# Tuning a minibinder against a bacterial OsmC-like protein

Target, a bacterial OsmC-like protein: MGKFSNIGDEPAGLLGTDTGMSPTEYIMQALAGCYTATLTMMAAEKGIDLDGIELDLNFDIDLNGFLGLNSTVRKGAKSIRVDVHLTSKTASREELEALVSEMKNTSPIHDTLANPVEMITRLV

Starting binder: GEKVKLNLNLNVDDVDLESEEVQRLLLAGGDILFGDIDSEDSDEEKIKKVKKIIKDYDKEQSQ

Predicted starting complex, target first:
């Protein structure tokens, strides 16, 4: 019987790798957790049996912007790239590709990171 | 099972890692990217660790 662990939308420590993580790593963990939870939910809805989920996240940043050396280069990530590896004894490649496409349209963390969010910060 | 890999991909083109300015900026803000580098280390040791992290990450990107 195949089993897989879900990354819930709970604290980052669900992956057991939380001590000493940088702020950028927390962002990536949040996205990974959301993707895993979304994939698990959608696979269950479609009756797809997932035996494994592996996510390989790349946070692309330019030190020229981050360090303030070049004001025309943004400080934040240029891109976040995610390679998704799914294992299933029963799903076709096409079904798995559709699952990943729908995951991106369903994930609230994906939407939060991919679109501008109003940021309100004040000293109290 | 389940596995998550986190990779920091740095563009360091045109960045002089030997520059005092760059090293000061990395000491001031590097934790945002690289996490808590051992706080008991001297500045020189911290810079060595940061350079190694950048090199190791660049090596992983090449594979």
């Amino acid at each position: 019987m195949g089993k897989f662990s879900n990354i819930g939308d709970e604290p980052a420590g669900l992956l057991g790798t939380d001590t000493g993580m940088s702020p950028t790593e927390y962002i990536m963990q949040a996205l990974a957790g959301c993707y895993t939870a979304t994939l698990t939910m959608m696979a269950a809805e479609k009756g797809i049996d997932l035996d494994g989920i592996e996510l390989d996240l790349n946070f692309d940043i330019d030190l020229n912007g981050f360090l303030g050396l070049n004001s025309t280069v943004r400080k934040g990530a240029k891109s976040i790239r995610v390679d998704v590896h799914l294992t299933s004894k029963t799903a076709s490649r096409e079904e798995l590709e559709a699952l990943v496409s729908e995951m991106k349209n369903t994930s609230p963390i994906h939407d939060t990171l991919a679109n501008p969010v109003e940021m309100i910060t004040r000293l109290v | 099972g389940e596995k998550v890999k986190l990779n920091l991909n740095l563009n360091v083109d045109d960045v002089d890692l030997e520059s005092e300015e760059v090293q000061r900026l990395l000491l001031a803000g590097g934790d945002i990217l690289f996490g808590d580098i051992d706080s008991e280390d001297s500045d020189e040791e911290k810079i060595k660790k940061v350079k190694k992290i950048i090199k190791d990450y660049d090596k992983e990107q090449s594979q």

All structures and binding effects described here were computed, and none was measured experimentally.

## Trial 1: p.Glu21Asp

Glu21, in the binder's first helix, grazed target Leu69. Shortening it left predicted affinity unchanged, and the starting design remained the incumbent. Asp21 made no steady contact, but binder Val22 now met Leu69, so the glutamate seemed dispensable.

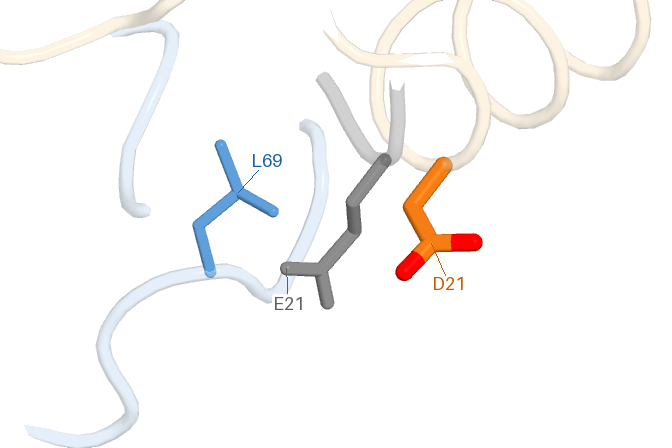
p.Glu21Asp near target Leu69, with the old side chain gray, the new one orange and target residues blue. In every panel, a dashed line is a polar contact in that particular model; the text counts only contacts that most of the models share.

## Trial 2: p.Leu8Val + p.Phe34Met

Leu8, on the binder's strand, packed against target Phe59, while helical Phe34 brushed target Ser22. Predicted binding held level, and the incumbent stayed. Val8 lightly touched target Phe59 and its neighbors, and Met34 still brushed Ser22. Keeping both positions hydrophobic may have sufficed.

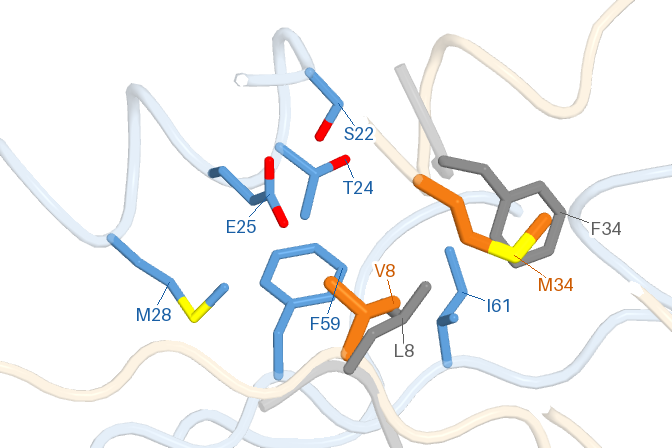
p.Leu8Val + p.Phe34Met with target Ser22, Met28, Phe59 and Ile61.

## Trial 3: p.Lys5Ile + p.Ile32Ala

Lys5 paired its backbone with target Leu55 and Leu57 and leaned on Asp56. Helical Ile32 packed against target Pro23 and Phe66 and bonded to Thr24's backbone. Predicted affinity scarcely moved, so neither substitution was kept. Ile5 preserved its contacts, as suits a backbone-mediated pairing, while Ala32 retained only Phe66.

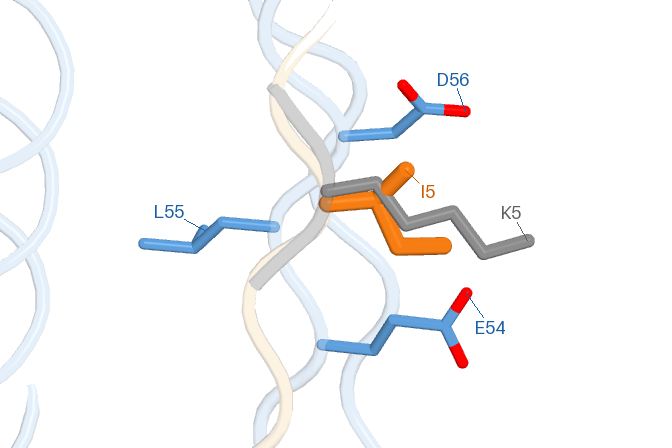
p.Lys5Ile beside target Glu54, Leu55 and Asp56.

## Trial 4: p.Glu2Val + p.Asp13Glu

Glu2, near the strand's start, hydrogen-bonded to target Thr36, and the backbone of loop residue Asp13 bonded to target Asn64. Predicted affinity fell sharply, and the pair was dropped. The variant could not be placed reliably on the target, leaving the cause unexplained.

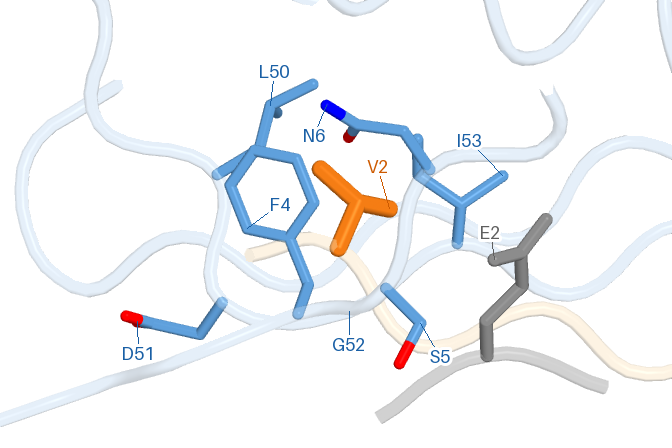
p.Glu2Val, laid onto the earlier pose, near target Asp51, Gly52 and Ile53.

## Trial 5: p.Asn7Ser

Asn7 paired with the backbone of target Leu57 and Phe59, also bonding to Asp56 and touching Asn58. Serine was predicted to bind about equally and was not adopted. It lost the Asp56 bond but kept the pairing, apparently the more important interaction.

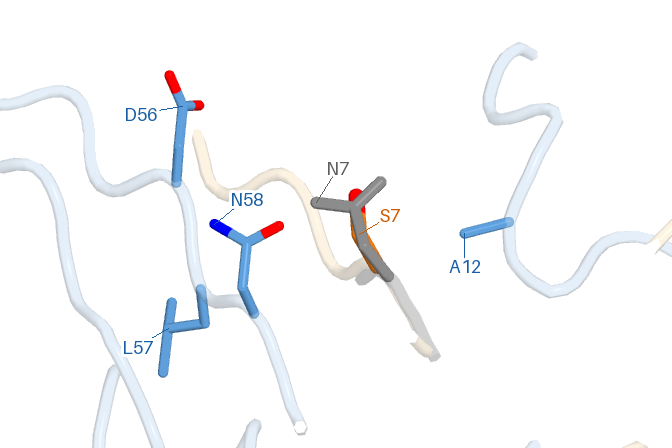
p.Asn7Ser beside target Asp56, Leu57 and Asn58.

## Trial 6: p.Lys3Asn + p.Leu6Ile

Lys3 paired with target Ile53 and Leu55, and Leu6 nestled among target Glu25, Met28, Gln29 and Leu57. The variant was predicted to bind more weakly and was discarded. Asn3 now paired with target Asp51 and Ile53, and Ile6 met target Ala32. The strand had apparently slipped by two residues, though either substitution could have caused that.

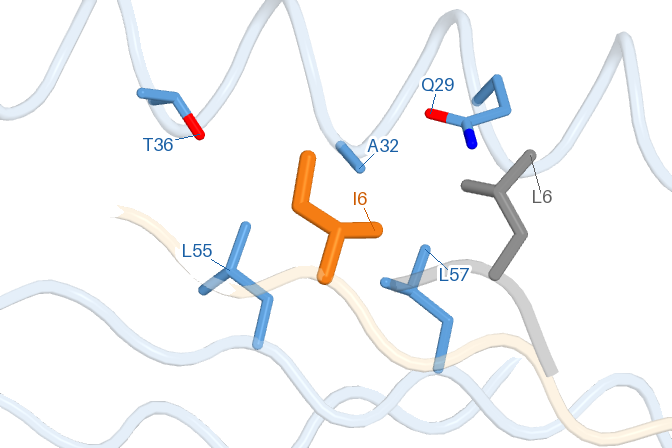
p.Leu6Ile, with the old binder laid onto the new pose, near target Gln29, Ala32 and Thr36.

## Trial 7: p.Leu6Pro + p.Ile53Leu

Leu6 lay against target Glu25, Met28, Gln29 and Leu57, whereas Ile53, in the binder's second helix, had no steady contact. Predicted affinity rose, making this the incumbent. Pro6 packed against target Leu14, Glu25 and Met28, Leu53 grazed target Leu15, and binder Lys5 gained a salt bridge to target Glu54.

Proline often disrupts strands, but position 6 donated no backbone hydrogen bond to the target, so the ring may have stiffened the strand at little cost. Its contribution was not separated from Leu53's.

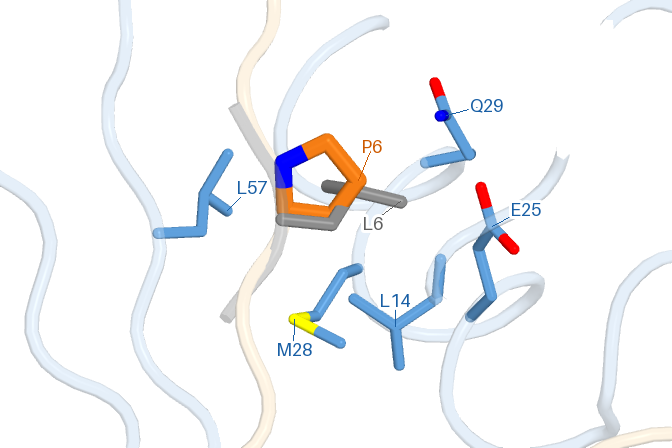
p.Leu6Pro among target Leu14, Glu25, Met28, Gln29 and Leu57.

## Trial 8: p.Asn7Arg

Asn7 now bonded only to the backbone of target Leu57 and Phe59. Arginine made no appreciable difference to predicted binding, and the incumbent stood. The pairing survived, again suggesting that this side chain mattered little.

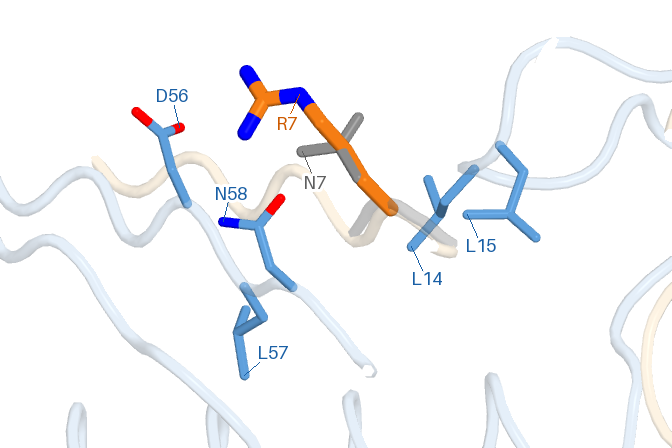
p.Asn7Arg near target Asp56, Leu57 and Asn58.

## Trial 9: p.Leu8Lys + p.Asn9Leu

Leu8 packed against target Leu14 and Phe59. Asn9 paired with target Phe59 and Ile61 and hydrogen-bonded to Asp60. Predicted affinity fell, and both substitutions were rejected. The binder shifted, leaving only glancing contacts at both positions. Putting charge on a hydrophobic patch and removing a polar partner for Asp60 could each have contributed.

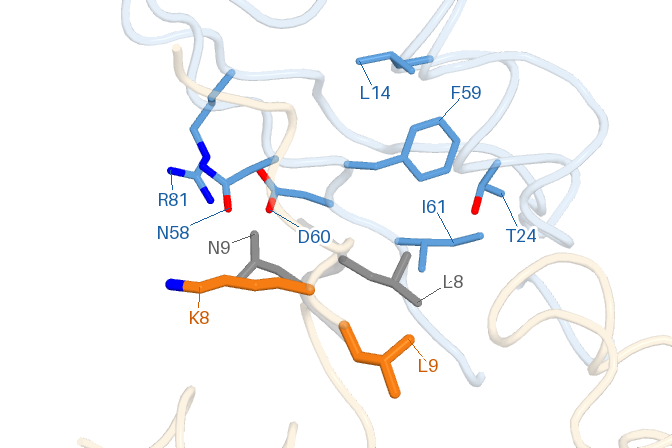
p.Leu8Lys + p.Asn9Leu near target Phe59, Asp60, Ile61 and Arg81.

## Trial 10: p.Phe34Trp

Phe34 rested on target Leu15. Predicted binding was much the same with tryptophan, which was not retained. Trp34 only skimmed target Leu15 and Ser22, so the larger ring apparently found no pocket to fill.

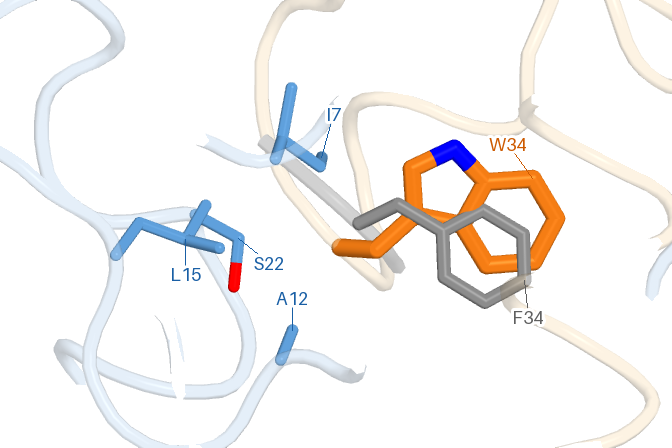
p.Phe34Trp near target Leu15 and Ser22.

## Trial 11: p.Leu8Phe

Leu8 sat against target Leu14 and Phe59. The aromatic variant was predicted to bind more weakly, so leucine stayed. Phe8 kept both partners and added target Thr24 and Met28, so lost contacts did not explain the result. The ring may have crowded a site that had tolerated valine.

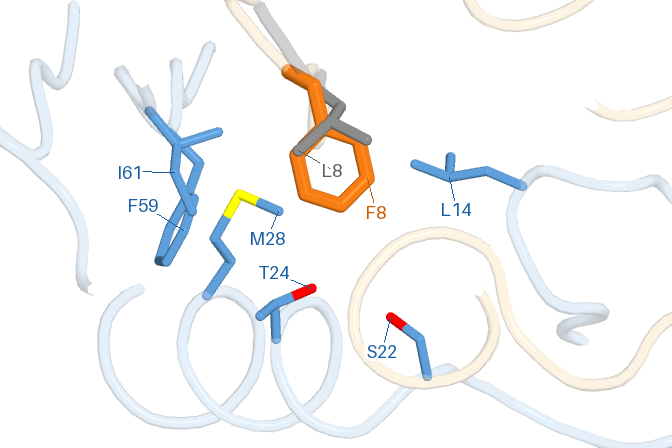
p.Leu8Phe among target Leu14, Thr24, Met28 and Phe59.

## Trial 12: p.Gly29Leu

Gly29, in the first helix, made only fleeting contact with target Phe66. The leucine variant was predicted to bind more tightly and became the incumbent. Leu29 packed against target Phe66 and Leu67, probably covering hydrophobic surface that glycine had left bare. Leucine also favors helices more than glycine does.

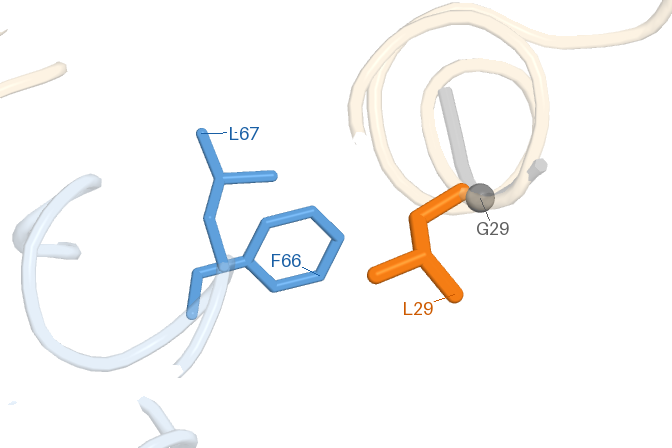
p.Gly29Leu beside target Phe66 and Leu67.

## Trial 13: p.Pro6Asn + p.Leu33Met

Pro6 contacted target Glu25 and Met28. Leu33 packed against target Ile61 and Phe66, its backbone bonding to Ser22. Predicted affinity fell steeply, and the incumbent remained. Asn6 kept only Met28, Met33 only Phe66, and binder Ile32 lost its backbone bond to target Thr24. Two anchors seemed to loosen together, so neither could be blamed alone.

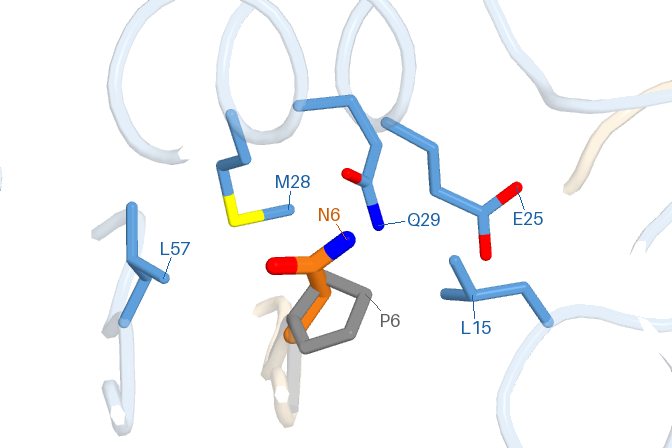
p.Pro6Asn near target Glu25, Met28 and Gln29.

## Trial 14: p.Val15Ala

Val15, in the loop after the strand, lightly touched target Leu63, Asn64 and Leu69. Alanine was predicted to bind far more weakly and was rejected. No dependable binding arrangement emerged. Such light contacts hardly explained the loss; valine may have supported the binder's own fold.

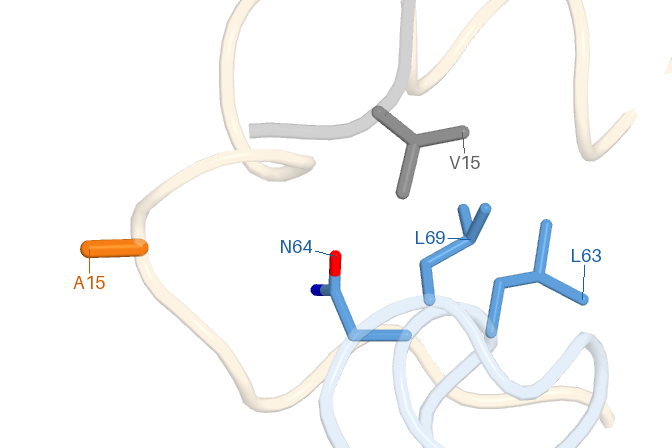
p.Val15Ala, laid onto the earlier pose, near target Leu63, Asn64 and Leu69.

## Trial 15: p.Glu2Val + p.Glu60Lys

Glu2 now packed against target Thr36 without a hydrogen bond, and Glu60, in the binder's tail, had no steady partner. Predicted affinity rose, and the pair entered the incumbent. Val2 kept Thr36, Lys60 stayed free, and the binder shifted, bringing its Leu10 onto target Ile61.

Valine favors strands, and the pair reduced negative charge opposite an acidic target; either might have helped. The contrast with trial 4 could reflect the different accompanying substitution or the intervening changes.

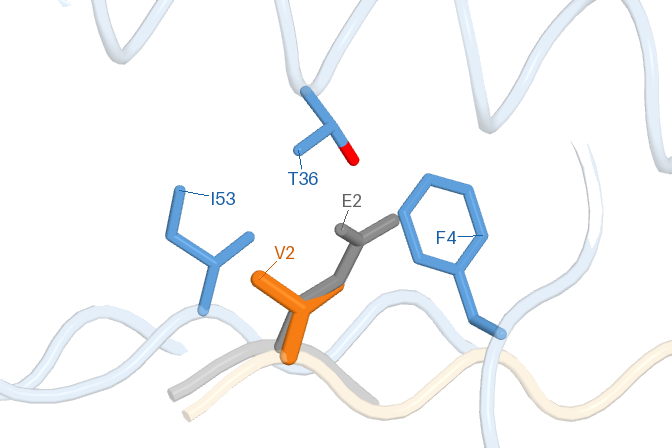
p.Glu2Val near target Phe4, Thr36 and Ile53.

## Trial 16: p.Asp13Glu + p.Tyr57Lys

Asp13's backbone bonded to target Asn64, and Tyr57, in the second helix, lay on target Leu15. Predicted affinity held steady, as did the incumbent. Glu13 kept the bond, while Lys57 lost the contact, which seemed expendable. Both substitutions from trial 4 were thus tolerated together in this setting.

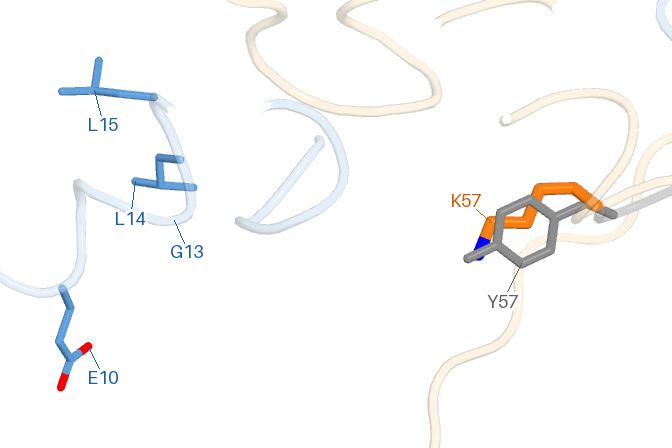
p.Tyr57Lys near target Leu14 and Leu15.

## Trial 17: p.Glu21Asp + p.Phe34Asp

Glu21 grazed target Leu69, and Phe34 grazed target Ser22. The variant was predicted to bind much more weakly and was set aside. The binder moved, Asp21 lost contact, and Asp34 lay close to target Glu25. Since Asp21 alone had been neutral earlier, Asp34 was the likelier cause, through charge repulsion or lost hydrophobic bulk.

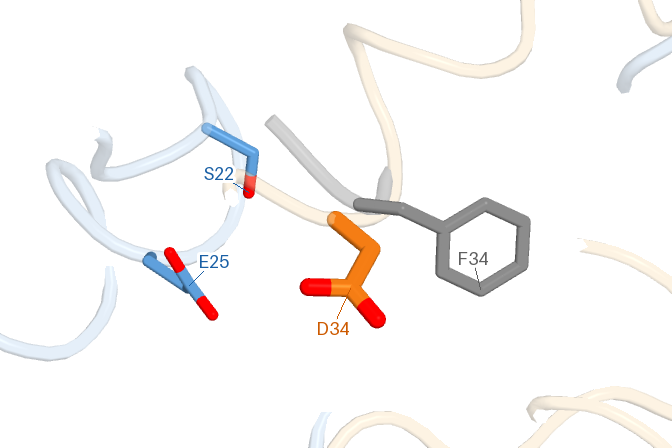
p.Phe34Asp near target Ser22 and Glu25.

## Trial 18: p.Asn7Gly + p.Leu33Phe

Asn7 paired with target Leu57 and Phe59, while Leu33 contacted target Ser22, Ile61 and Phe66. Predicted affinity fell markedly, and the incumbent was kept. Gly7 still paired; Phe33 added target Thr24 and Leu63 but lost the Ser22 bond as the binder shifted. Glycine may have slackened the strand, or the ring may have displaced the helix.

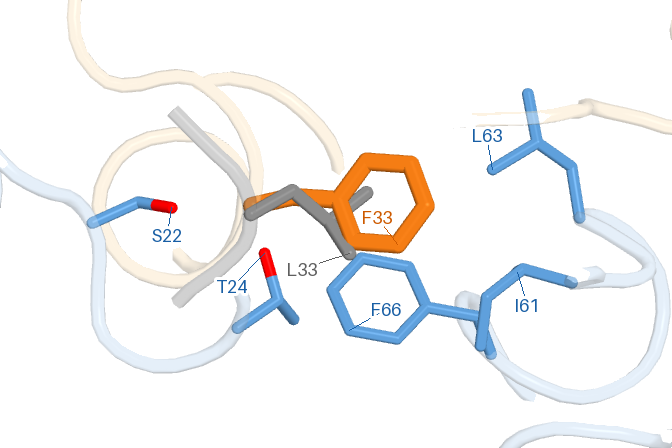
p.Asn7Gly + p.Leu33Phe, showing position 33 among target Ser22, Thr24, Ile61, Leu63 and Phe66.

## The final design and the target's preferences

The best design came from trial 15 and carried p.Glu2Val + p.Leu6Pro + p.Gly29Leu + p.Ile53Leu + p.Glu60Lys. It was predicted to bind far more tightly than the start, with a confidently modelled interface.

Final binder: GVKVKPNLNLNVDDVDLESEEVQRLLLALGDILFGDIDSEDSDEEKIKKVKKLIKDYDKKQSQ

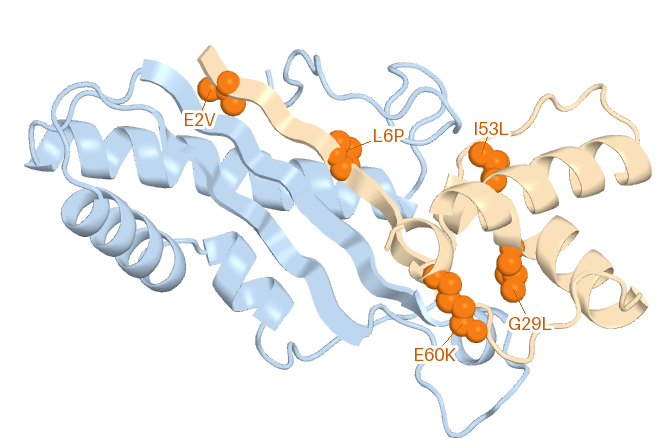
The final complex, with the target pale blue, the binder pale orange and the changed side chains as orange spheres.

The predictions favored a binder strand whose odd positions, 1 through 11, paired with the target's backbone from Ile53 to Leu63. Side chains at binder positions 5 and 7 could vary, while Asn9 and Asn11 offered polar partners to target Asp60 and Asp62. The strand's other face suited modest nonpolar residues: Val2, Val4, Pro6, Leu8 and Leu10.

They also favored a hydrophobic helix face, with binder Leu25, Leu26, Leu29 and Leu33 covering target Ile61, Phe66, Leu67 and Leu69. Leu29 was the only gain isolated to one substitution. The models disfavored phenylalanine at binder position 8, alanine at 15 and probably acid at 34, near target Glu25. Lysine at 8, glycine at 7 and replacements for Leu33 also looked risky, although each was tested only in a pair.